# Designing a minibinder against a Fromanvirus minor tail protein

The target is a minor tail protein, or possibly one domain of it, from an unclassified Fromanvirus.

Target sequence: MRLRGIPPAGPALSYVGRPEGKFHGTAKPLVSSLSDPRLRGTNLLQNADFSDISYWQLPFPDKQVYDFTEGRRSPGSIKIGPAASDNLWFGGQIVPATPGEELYLSVWAKHSGIGIYAGISLAIALFADAEGAQFIDTPTLTNLPAVDQPIDWTQITARYVVGPNVHGVAFVPALFAISGTAWFDEAWMSRVSYPNPTKLK

Starting binder sequence: MTLFDVLFAYGEKLRAEGFEFKGRFHAHGDSINVFRHPDTGTAIELIQQAEDKYVVAFFDKDDNETRRVPYTAEEVVNL

Structure prediction before any mutation:
């Protein structure tokens, strides 16, 4: 039985953080113990099924709406489009973070055909403070490259080890396209924890 | 000239050479547009740092950067 709100295990495509001059594209997938649902923790995101109009900031209100007729498993999603060359991100849930924590992120997305050189991404916004006042960066953790044909609900997942100057984070899905529409559902972010970590040696 | 204008101009030339677009990533305030050649394993990053400030970075099959060239948007579209 799959627990409510816990995404399926396994990475799809992930960004691996890098020093200057390192390739930004897909590295080898990390071998992950996150297939065990006990290691994924509890969802840090409110309204993660988009069932009402609360908690999420939608910076492009003419392009971003709650769609209560669409959803991966039940009605309720964020609809973004028609796209018009903007980076159509959403988010706004600042969560306290501690350097060295490991985070697991997941979202499901579908699209109507968004064109070549487009994509759907999952990024993490990084802040020096827990309240999100001191922005650092918003690295893309993973993406789903575009195709010109519609796709049905597809999961993208990522992990992120919190950096030494990071004390706040936010979950940031986005559409990058000049045409088409995308939907997002089943958002997830959690702290990875291990039962009995001292027994691992 | 927008990033998508540059992508449609330069990206089509890369695709004609056998490269595939692998996605867009953001890091350090840059938009990083990744192309990989499935047969040779080499890669190219088209990096937009500002509206008219681009970098084209070249990578070998082991993801080591071998070359990096700054360009304007107009220079990229004419490569």
């Amino acid at each position: 039985m799959r627990l409510r709100g816990i995404p399926p295990a396994g990475p799809a495509l992930s960004y691996v953080g890098r020093p200057e001059g390192k390739f930004h594209g897909t590295a080898k997938p990390l071998v992950s113990s996150l297939s065990d649902p006990r290691l994924r923790g509890t969802n840090l995101l409110q309204n993660a099924d988009f069932s009402d109009i609360s908690y999420w900031q939608l910076p492009f209100p003419d392009k971003q709406v709650y769609d209560f007729t669409e959803g991966r498993r039940s009605p309720g999603s964020i609809k973004i489009g028609p796209a018009a060359s903007d980076n159509l991100w959403f988010g706004g849930q600042i969560v306290p973070a501690t350097p060295g924590e490991e985070l697991y992120l997941s979202v499901w997305a579908k699209h109507s055909g968004i064109g070549i050189y487009a994509g759907i991404s999952l990024a993490i916004a990084l802040f020096a403070d827990a309240e999100g006042a001191q922005f650092i960066d918003t690295p893309t953790l993973t993406n789903l490259p575009a195709v010109d044909q519609p796709i049905d609900w597809t999961q993208i997942t990522a992990r992120y080890v919190v950096g030494p100057n990071v004390h706040g984070v936010a979950f940031v899905p986005a559409l990058f396209a000049i045409s088409g529409t995308a939907w997002f559902d089943e958002a997830w972010m959690s702290r990875v924890s291990y039962p009995n970590p001292t027994k691992l040696k | 000239m927008t990033l998508f204008d540059v992508l449609f101009a330069y990206g089509e030339k890369l695709r004609a050479e056998g490269f595939e677009f692998k996605g867009r990533f953001h890091a350090h305030g840059d938009s990083i547009n990744v192309f990989r050649h499935p047969d040779t394993g080499t890669a190219i990053e088209l990096i937009q740092q500002a509206e008219d400030k681009y970098v084209v970075a070249f990578f070998d099959k082991d993801d080591n950067e071998t070359r990096r060239v700054p360009y304007t948007a107009e220079e990229v579209v004419n490569l």

All structures and binding effects described here are computed, and however reasonable they look, none has been measured.

## The first helix and the first strand

The first variant, F4G+E12K+F35L, is strongly disfavored by the calculation. In the starting design, which serves as the template, all three binder residues meet target Y117: F4 and F35 rest against it, and E12 hydrogen-bonds to it. F4 also touches target S85, A118, A177 and I178. The variant cannot be placed reliably on the target. Stripping down the surroundings of Y117 is a likely cause, though no single edit can be blamed.

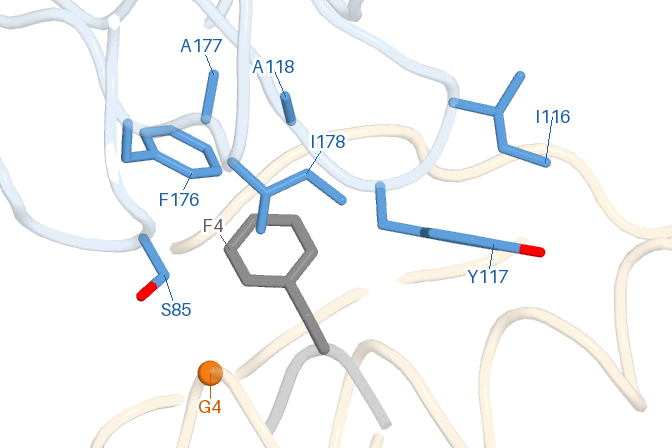
The F4G edit near target Y117, A177 and I178, with the old side chain in gray, the new one in orange and target residues in blue. Dashes in these pictures mark polar contacts in a single prediction; the discussion ignores those that don't recur across predictions.

A27H is predicted to be tolerated, with no real gain or loss. The alanine, on binder strand 1, only grazes target Y15, H24 and D137, and histidine stays just as loosely associated with the latter two. The template is unchanged.

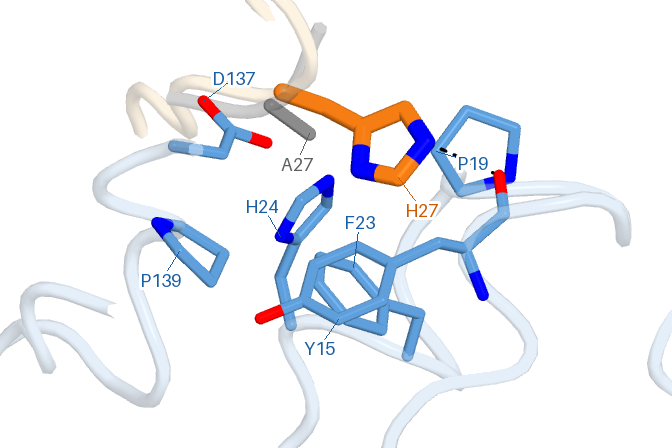
The A27H edit with target Y15, H24 and D137.

H26L is predicted to boost binding. Binder residue 26 pairs with target T140 through backbone hydrogen bonds, which survive the edit. Leucine adds a contact with target F176, and a nonpolar side chain probably suits that aromatic ring better than the polar histidine does. This variant becomes the template.

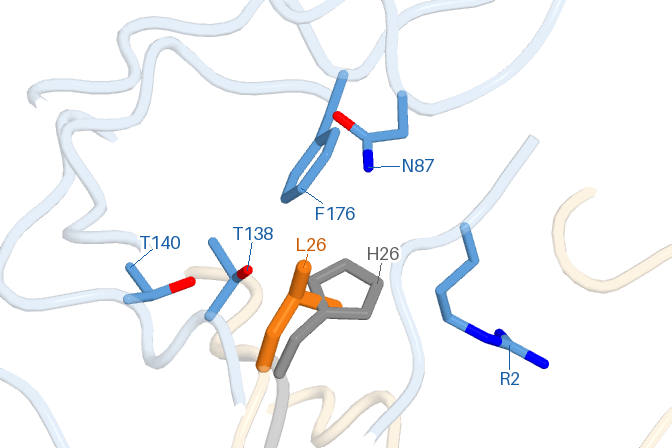
The H26L edit with target T140 and F176.

## Strand 1 around position 25

With R24V+F25Y+L26T, predicted binding is much weaker. In the template, binder R24 forms a salt bridge with target D86 and a hydrogen bond to the backbone of target Y117, and valine can make neither. Threonine at 26 gives up target F176. The binder settles differently and finds new hydrogen bonds, including Y25 to target N143 and T26 to target L13 and T140. These apparently do not repay the losses, and the template stays.

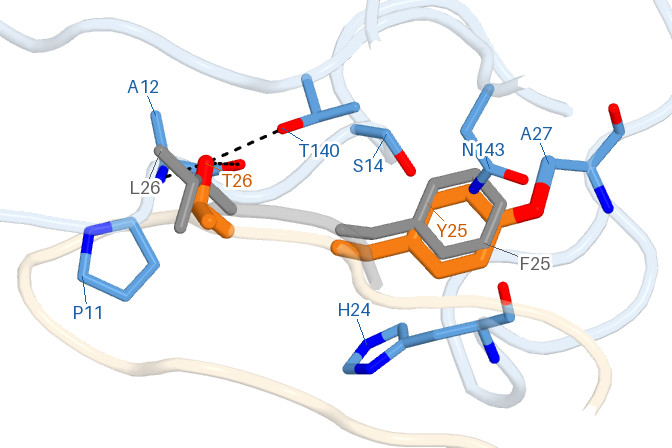
The F25Y and L26T edits with target A12, S14, H24, T140 and N143.

F25V underperforms in silico. The binder's phenylalanine spans target G25, T140 and N143, whereas valine reaches only T140. The binder also moves, and its D63 leaves target F23. Because this is a lone edit, it shows that position 25 matters, probably because a broad ring covers surface that a short branched side chain cannot.

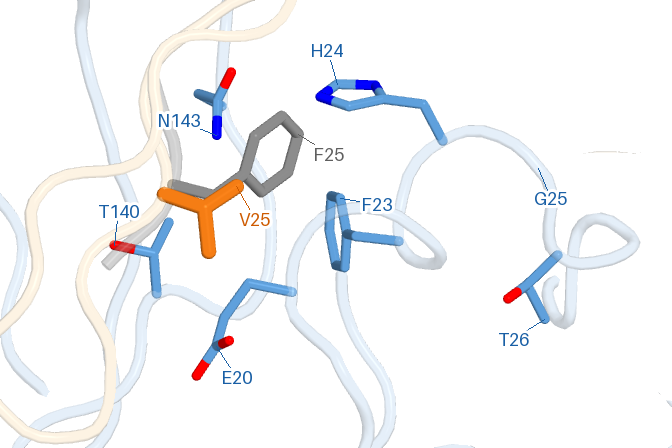
The F25V edit with target G25, T140 and N143.

The calculation heavily disfavors L3A+F25A+G29H. Binder L3 and G29 have only marginal contacts to lose, but alanine at 25 abandons target G25, T140 and N143. In the altered arrangement, A25 lies against target Y15 and H29 against target A9, while binder F4 comes off target Y117. Polar contacts gained elsewhere do not rescue the variant. The result agrees with F25V, although the other edits may contribute.

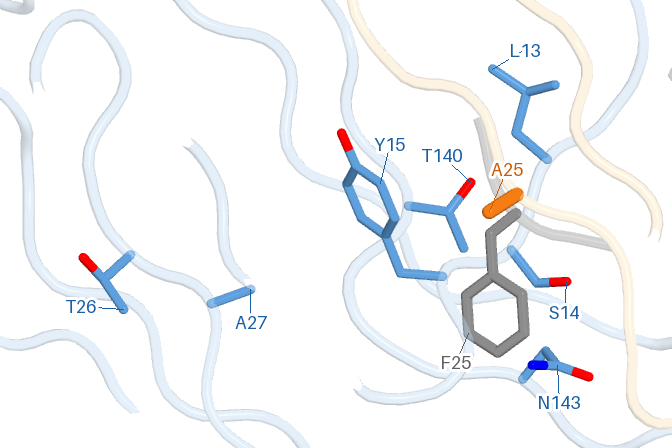
The F25A edit with target Y15, T140 and N143.

## The helix face and the neighboring sheet

Predicted binding is weaker with F4V. From helix 1, the binder's phenylalanine touches target D86, Y117, A177 and I178. Valine retains only I178, and the binder changes position. Nonpolar character alone seems insufficient here, since the side chain must also be long enough to reach across the site.

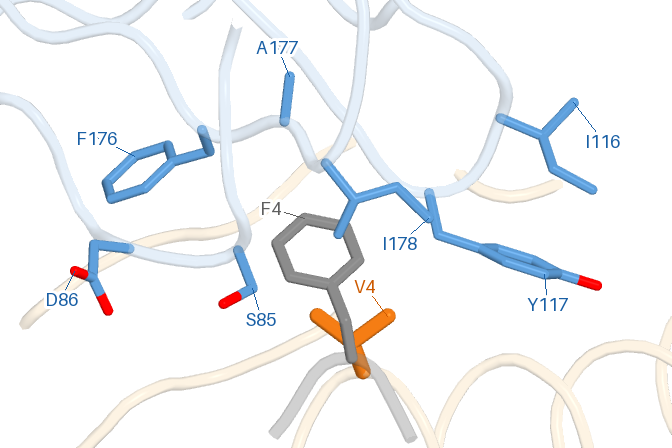
The F4V edit with target D86, Y117, A177 and I178.

A43L leaves predicted binding essentially unchanged. On binder strand 3, alanine touches target F23, while leucine touches target V16 instead. Binder I32 gains target Y15, and binder D63 loses target F23. These exchanges appear to cancel, and the edit is not retained.

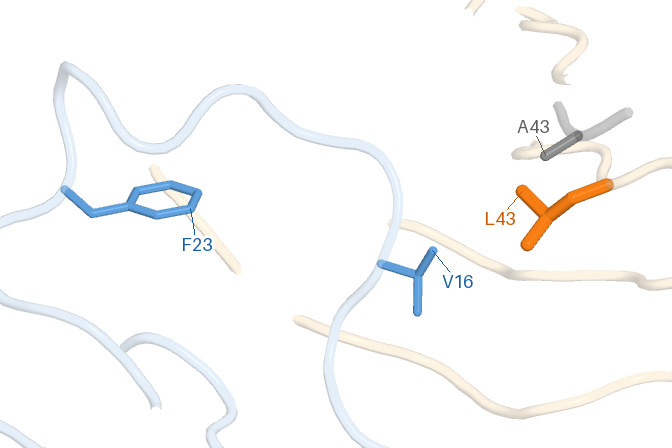
The A43L edit with target V16 and F23.

E12D+K22R+A27L outperforms the template in silico. Aspartate at binder position 12 preserves the hydrogen bonds to target Y117, and arginine at 22 merely brushes target N143 and P145, as lysine does. The clearest change is at 27, where leucine lies against target Y15 and F23 as the binder adjusts its position. Binder F25 also gains target F23, while binder D63 loses it. Added nonpolar contact may explain the gain, but the edits are not tested separately. All three enter the template.

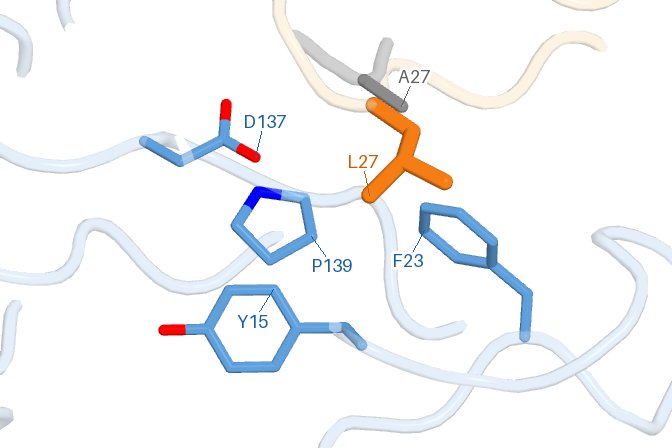
The A27L edit with target Y15, F23 and D137.

G11W is predicted to be severely damaging. The backbone of binder G11, in helix 1, hydrogen-bonds to target Y117, and with tryptophan there the calculation finds no dependable binding arrangement. Glycine probably leaves the room that lets the tyrosine approach the helix backbone, and a bulky side chain would fill it.

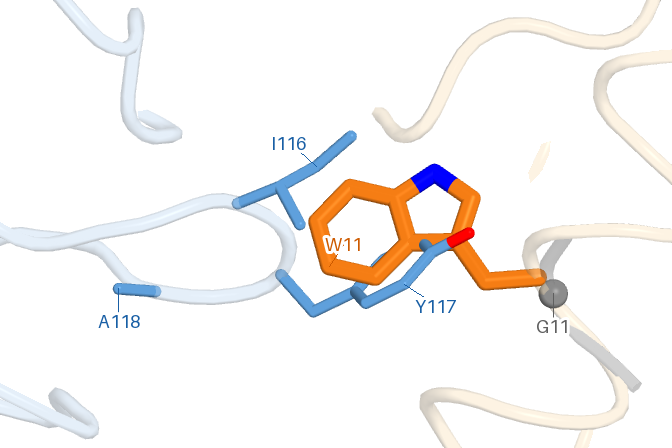
The G11W edit near target I116, Y117 and A118, with the variant superimposed on the template's pose.

G11M+F25Q+R36N is also predicted to diminish binding greatly, and it yields no credible complex. Binder R36 has no lasting target contact in the template. The other edits put a side chain at position 11, beside target Y117, and remove the ring at 25 that covers target F23, T140 and N143. Earlier single edits show that both positions are sensitive, so either change could be responsible.

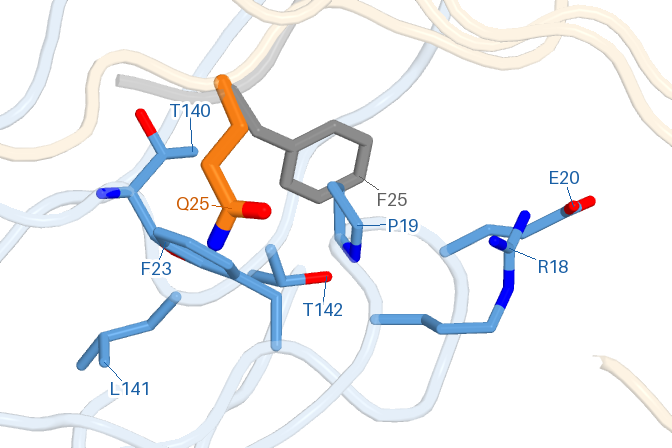
The F25Q edit near target F23, T140 and T142, with the variant superimposed on the template's pose.

F4Y is favored by the calculation. Tyrosine keeps the binder's ring against target Y117, A177 and I178, and it adds hydrogen bonds to target D86 and the backbone of Y117. The binder moves, residue 4 releases target S85 and F176, and binder F25 slips off target F23. Together with F4V, this suggests that the site rewards a large ring, especially one whose hydroxyl can engage the polar groups nearby. Y4 joins the template.

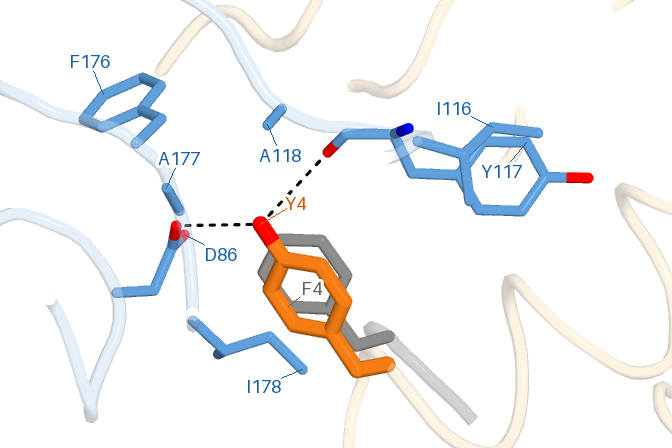
The F4Y edit with target D86, Y117, A177 and I178.

## Polar contacts and the margins of the interface

R24Q+L27H+E45H underperforms by a wide margin in silico. Glutamine at binder position 24 still touches target F176 and hydrogen-bonds to target N87, but it lacks arginine's salt bridge with D86 and its bonds to Y117 and N143. As the binder repositions, its Y4 also loses its hydrogen bonds to target D86 and Y117. H27 meets target Y15 and H45 meets target R18, without making up the deficit. Disruption around D86 is a plausible cause, although R24Q is not isolated.

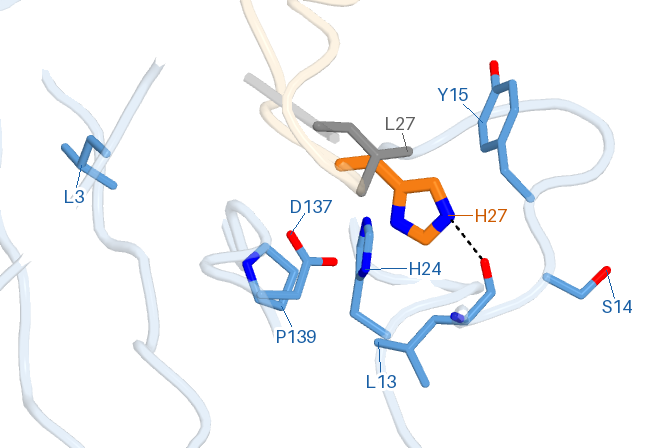
The L27H edit with target L3, Y15, D137 and P139.

F59I makes no appreciable difference to predicted binding. In this template, F59 on binder strand 4 has no persistent contact with the target, and isoleucine only skims target R18. The binder shifts and its E45 gains a salt bridge with R18, but with no net benefit the template stands.

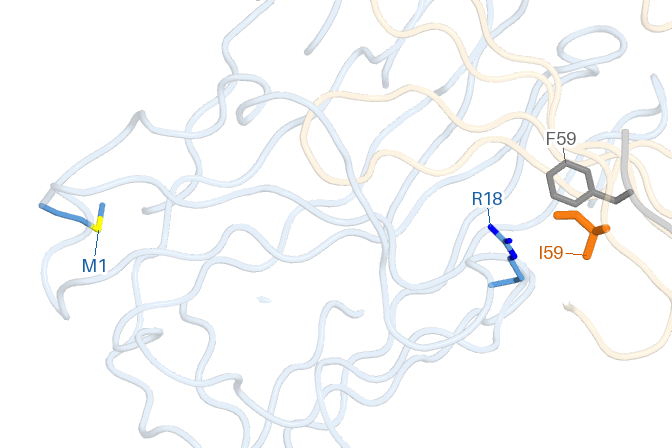
The F59I edit with target M1 and R18.

For G23E+L26M+A43L, predicted binding is far weaker. Binder E23 gains a hydrogen bond to target N143, M26 keeps leucine's contacts with target T140 and F176, and L43 stays off the target. These local contacts do not explain the drop. The losses lie elsewhere: as the binder moves, its Y4 loses the hydrogen bond to target D86, its F21 leaves target P145, and its F25 leaves target T142. Replacing glycine may disturb the strand, but that is conjecture.

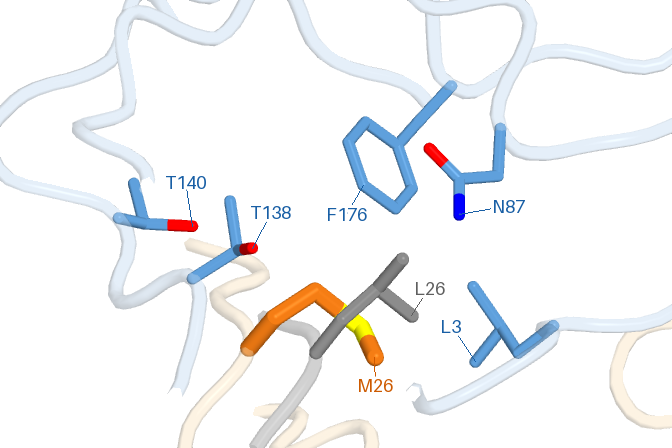
The L26M edit with target T140 and F176.

F8Y+D12G+F21Q is predicted to be highly damaging, and no trustworthy docked structure emerges. In the template, binder F8 lies against target I116 and Y117, D12 hydrogen-bonds to Y117, and F21 touches Y117 and P145. The edits make two nonpolar contacts more polar and remove a hydrogen-bonding side chain, and glycine may also loosen the helix. Their separate effects are unknown, but as in the first variant, all three border target Y117.

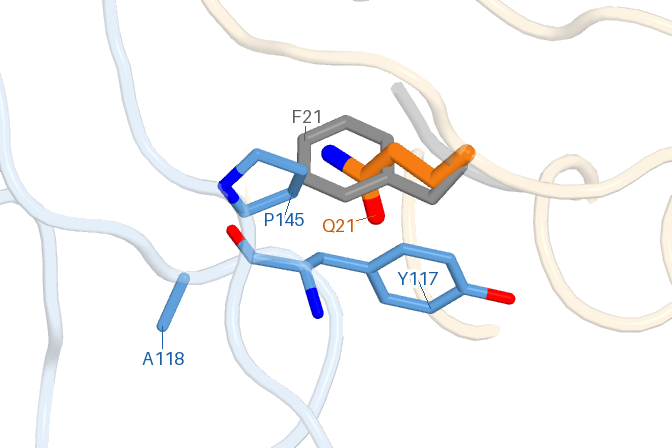
The F21Q edit near target Y117 and P145, with the variant superimposed on the template's pose.

D63V is predicted to be neutral. The aspartate, in a binder loop, makes no consistent target contact, whereas valine reaches target K22 and H24. With the accompanying movement, binder F25 regains target F23 and binder R15 loses target I116. The trade seems to be even, and the edit is not carried forward.

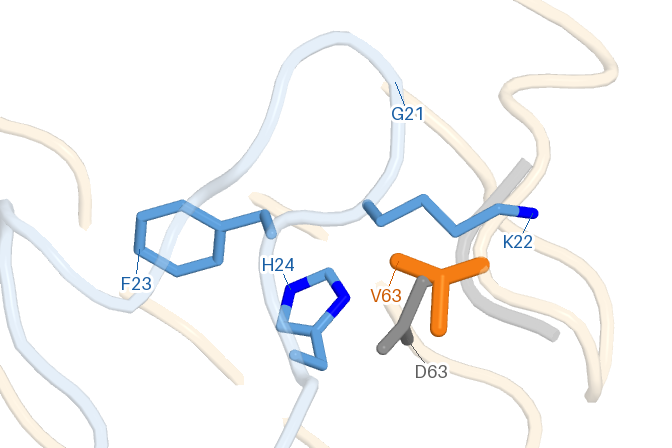
The D63V edit with target K22, F23 and H24, with the old binder superimposed on the new pose.

## What the target asks of a binder

The best design carries F4Y+E12D+K22R+H26L+A27L. It far outperforms the starting design in silico, and its interface is predicted with confidence.

Final binder sequence: MTLYDVLFAYGDKLRAEGFEFRGRFLLHGDSINVFRHPDTGTAIELIQQAEDKYVVAFFDKDDNETRRVPYTAEEVVNL

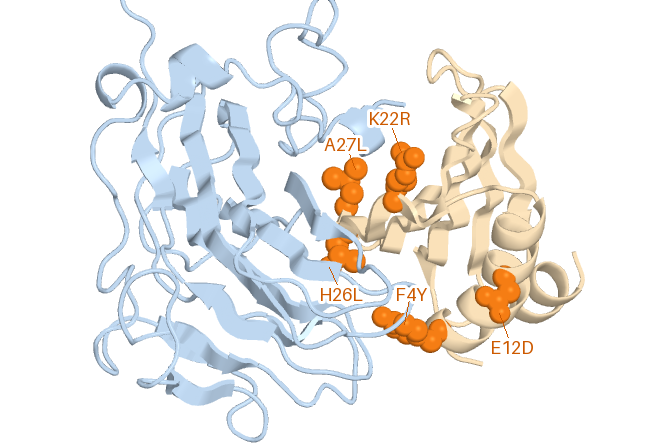
The final complex, with the target in pale blue, the binder in pale orange and the side chains that differ from the start as orange spheres.

The predictions favor a binder that encloses target Y117. Binder Y4, L7, F8, R15, F21 and F35 surround this ring, while G11 and D12 hydrogen-bond to it. Position 4 does best with tyrosine, which combines aromatic contact with hydrogen bonds to target D86 and the Y117 backbone. Position 11 appears to need glycine, and either acidic residue seems to serve at 12.

Binder strand 1 carries the other main part of the interface. The predictions support a broad ring at 25, over target T140, T142 and N143, and leucine at 26, where the backbone pairs with target T140 and the side chain meets target F176. Arginine at 24 links target D86, Y117 and F176 and looks worth keeping, although it is only ever replaced alongside other edits. Just beyond the strand, binder H28 hydrogen-bonds to target D137.

The calculations argue against bulk at position 11, small side chains at 4 or 25, and combinations that strip contacts from target Y117 or D86. Single edits at binder positions 43, 59 and 63 bring no predicted gain, even when they create new contacts. An added contact seems most useful when it builds on the helix around Y117 or the strand along T140 and leaves both well seated.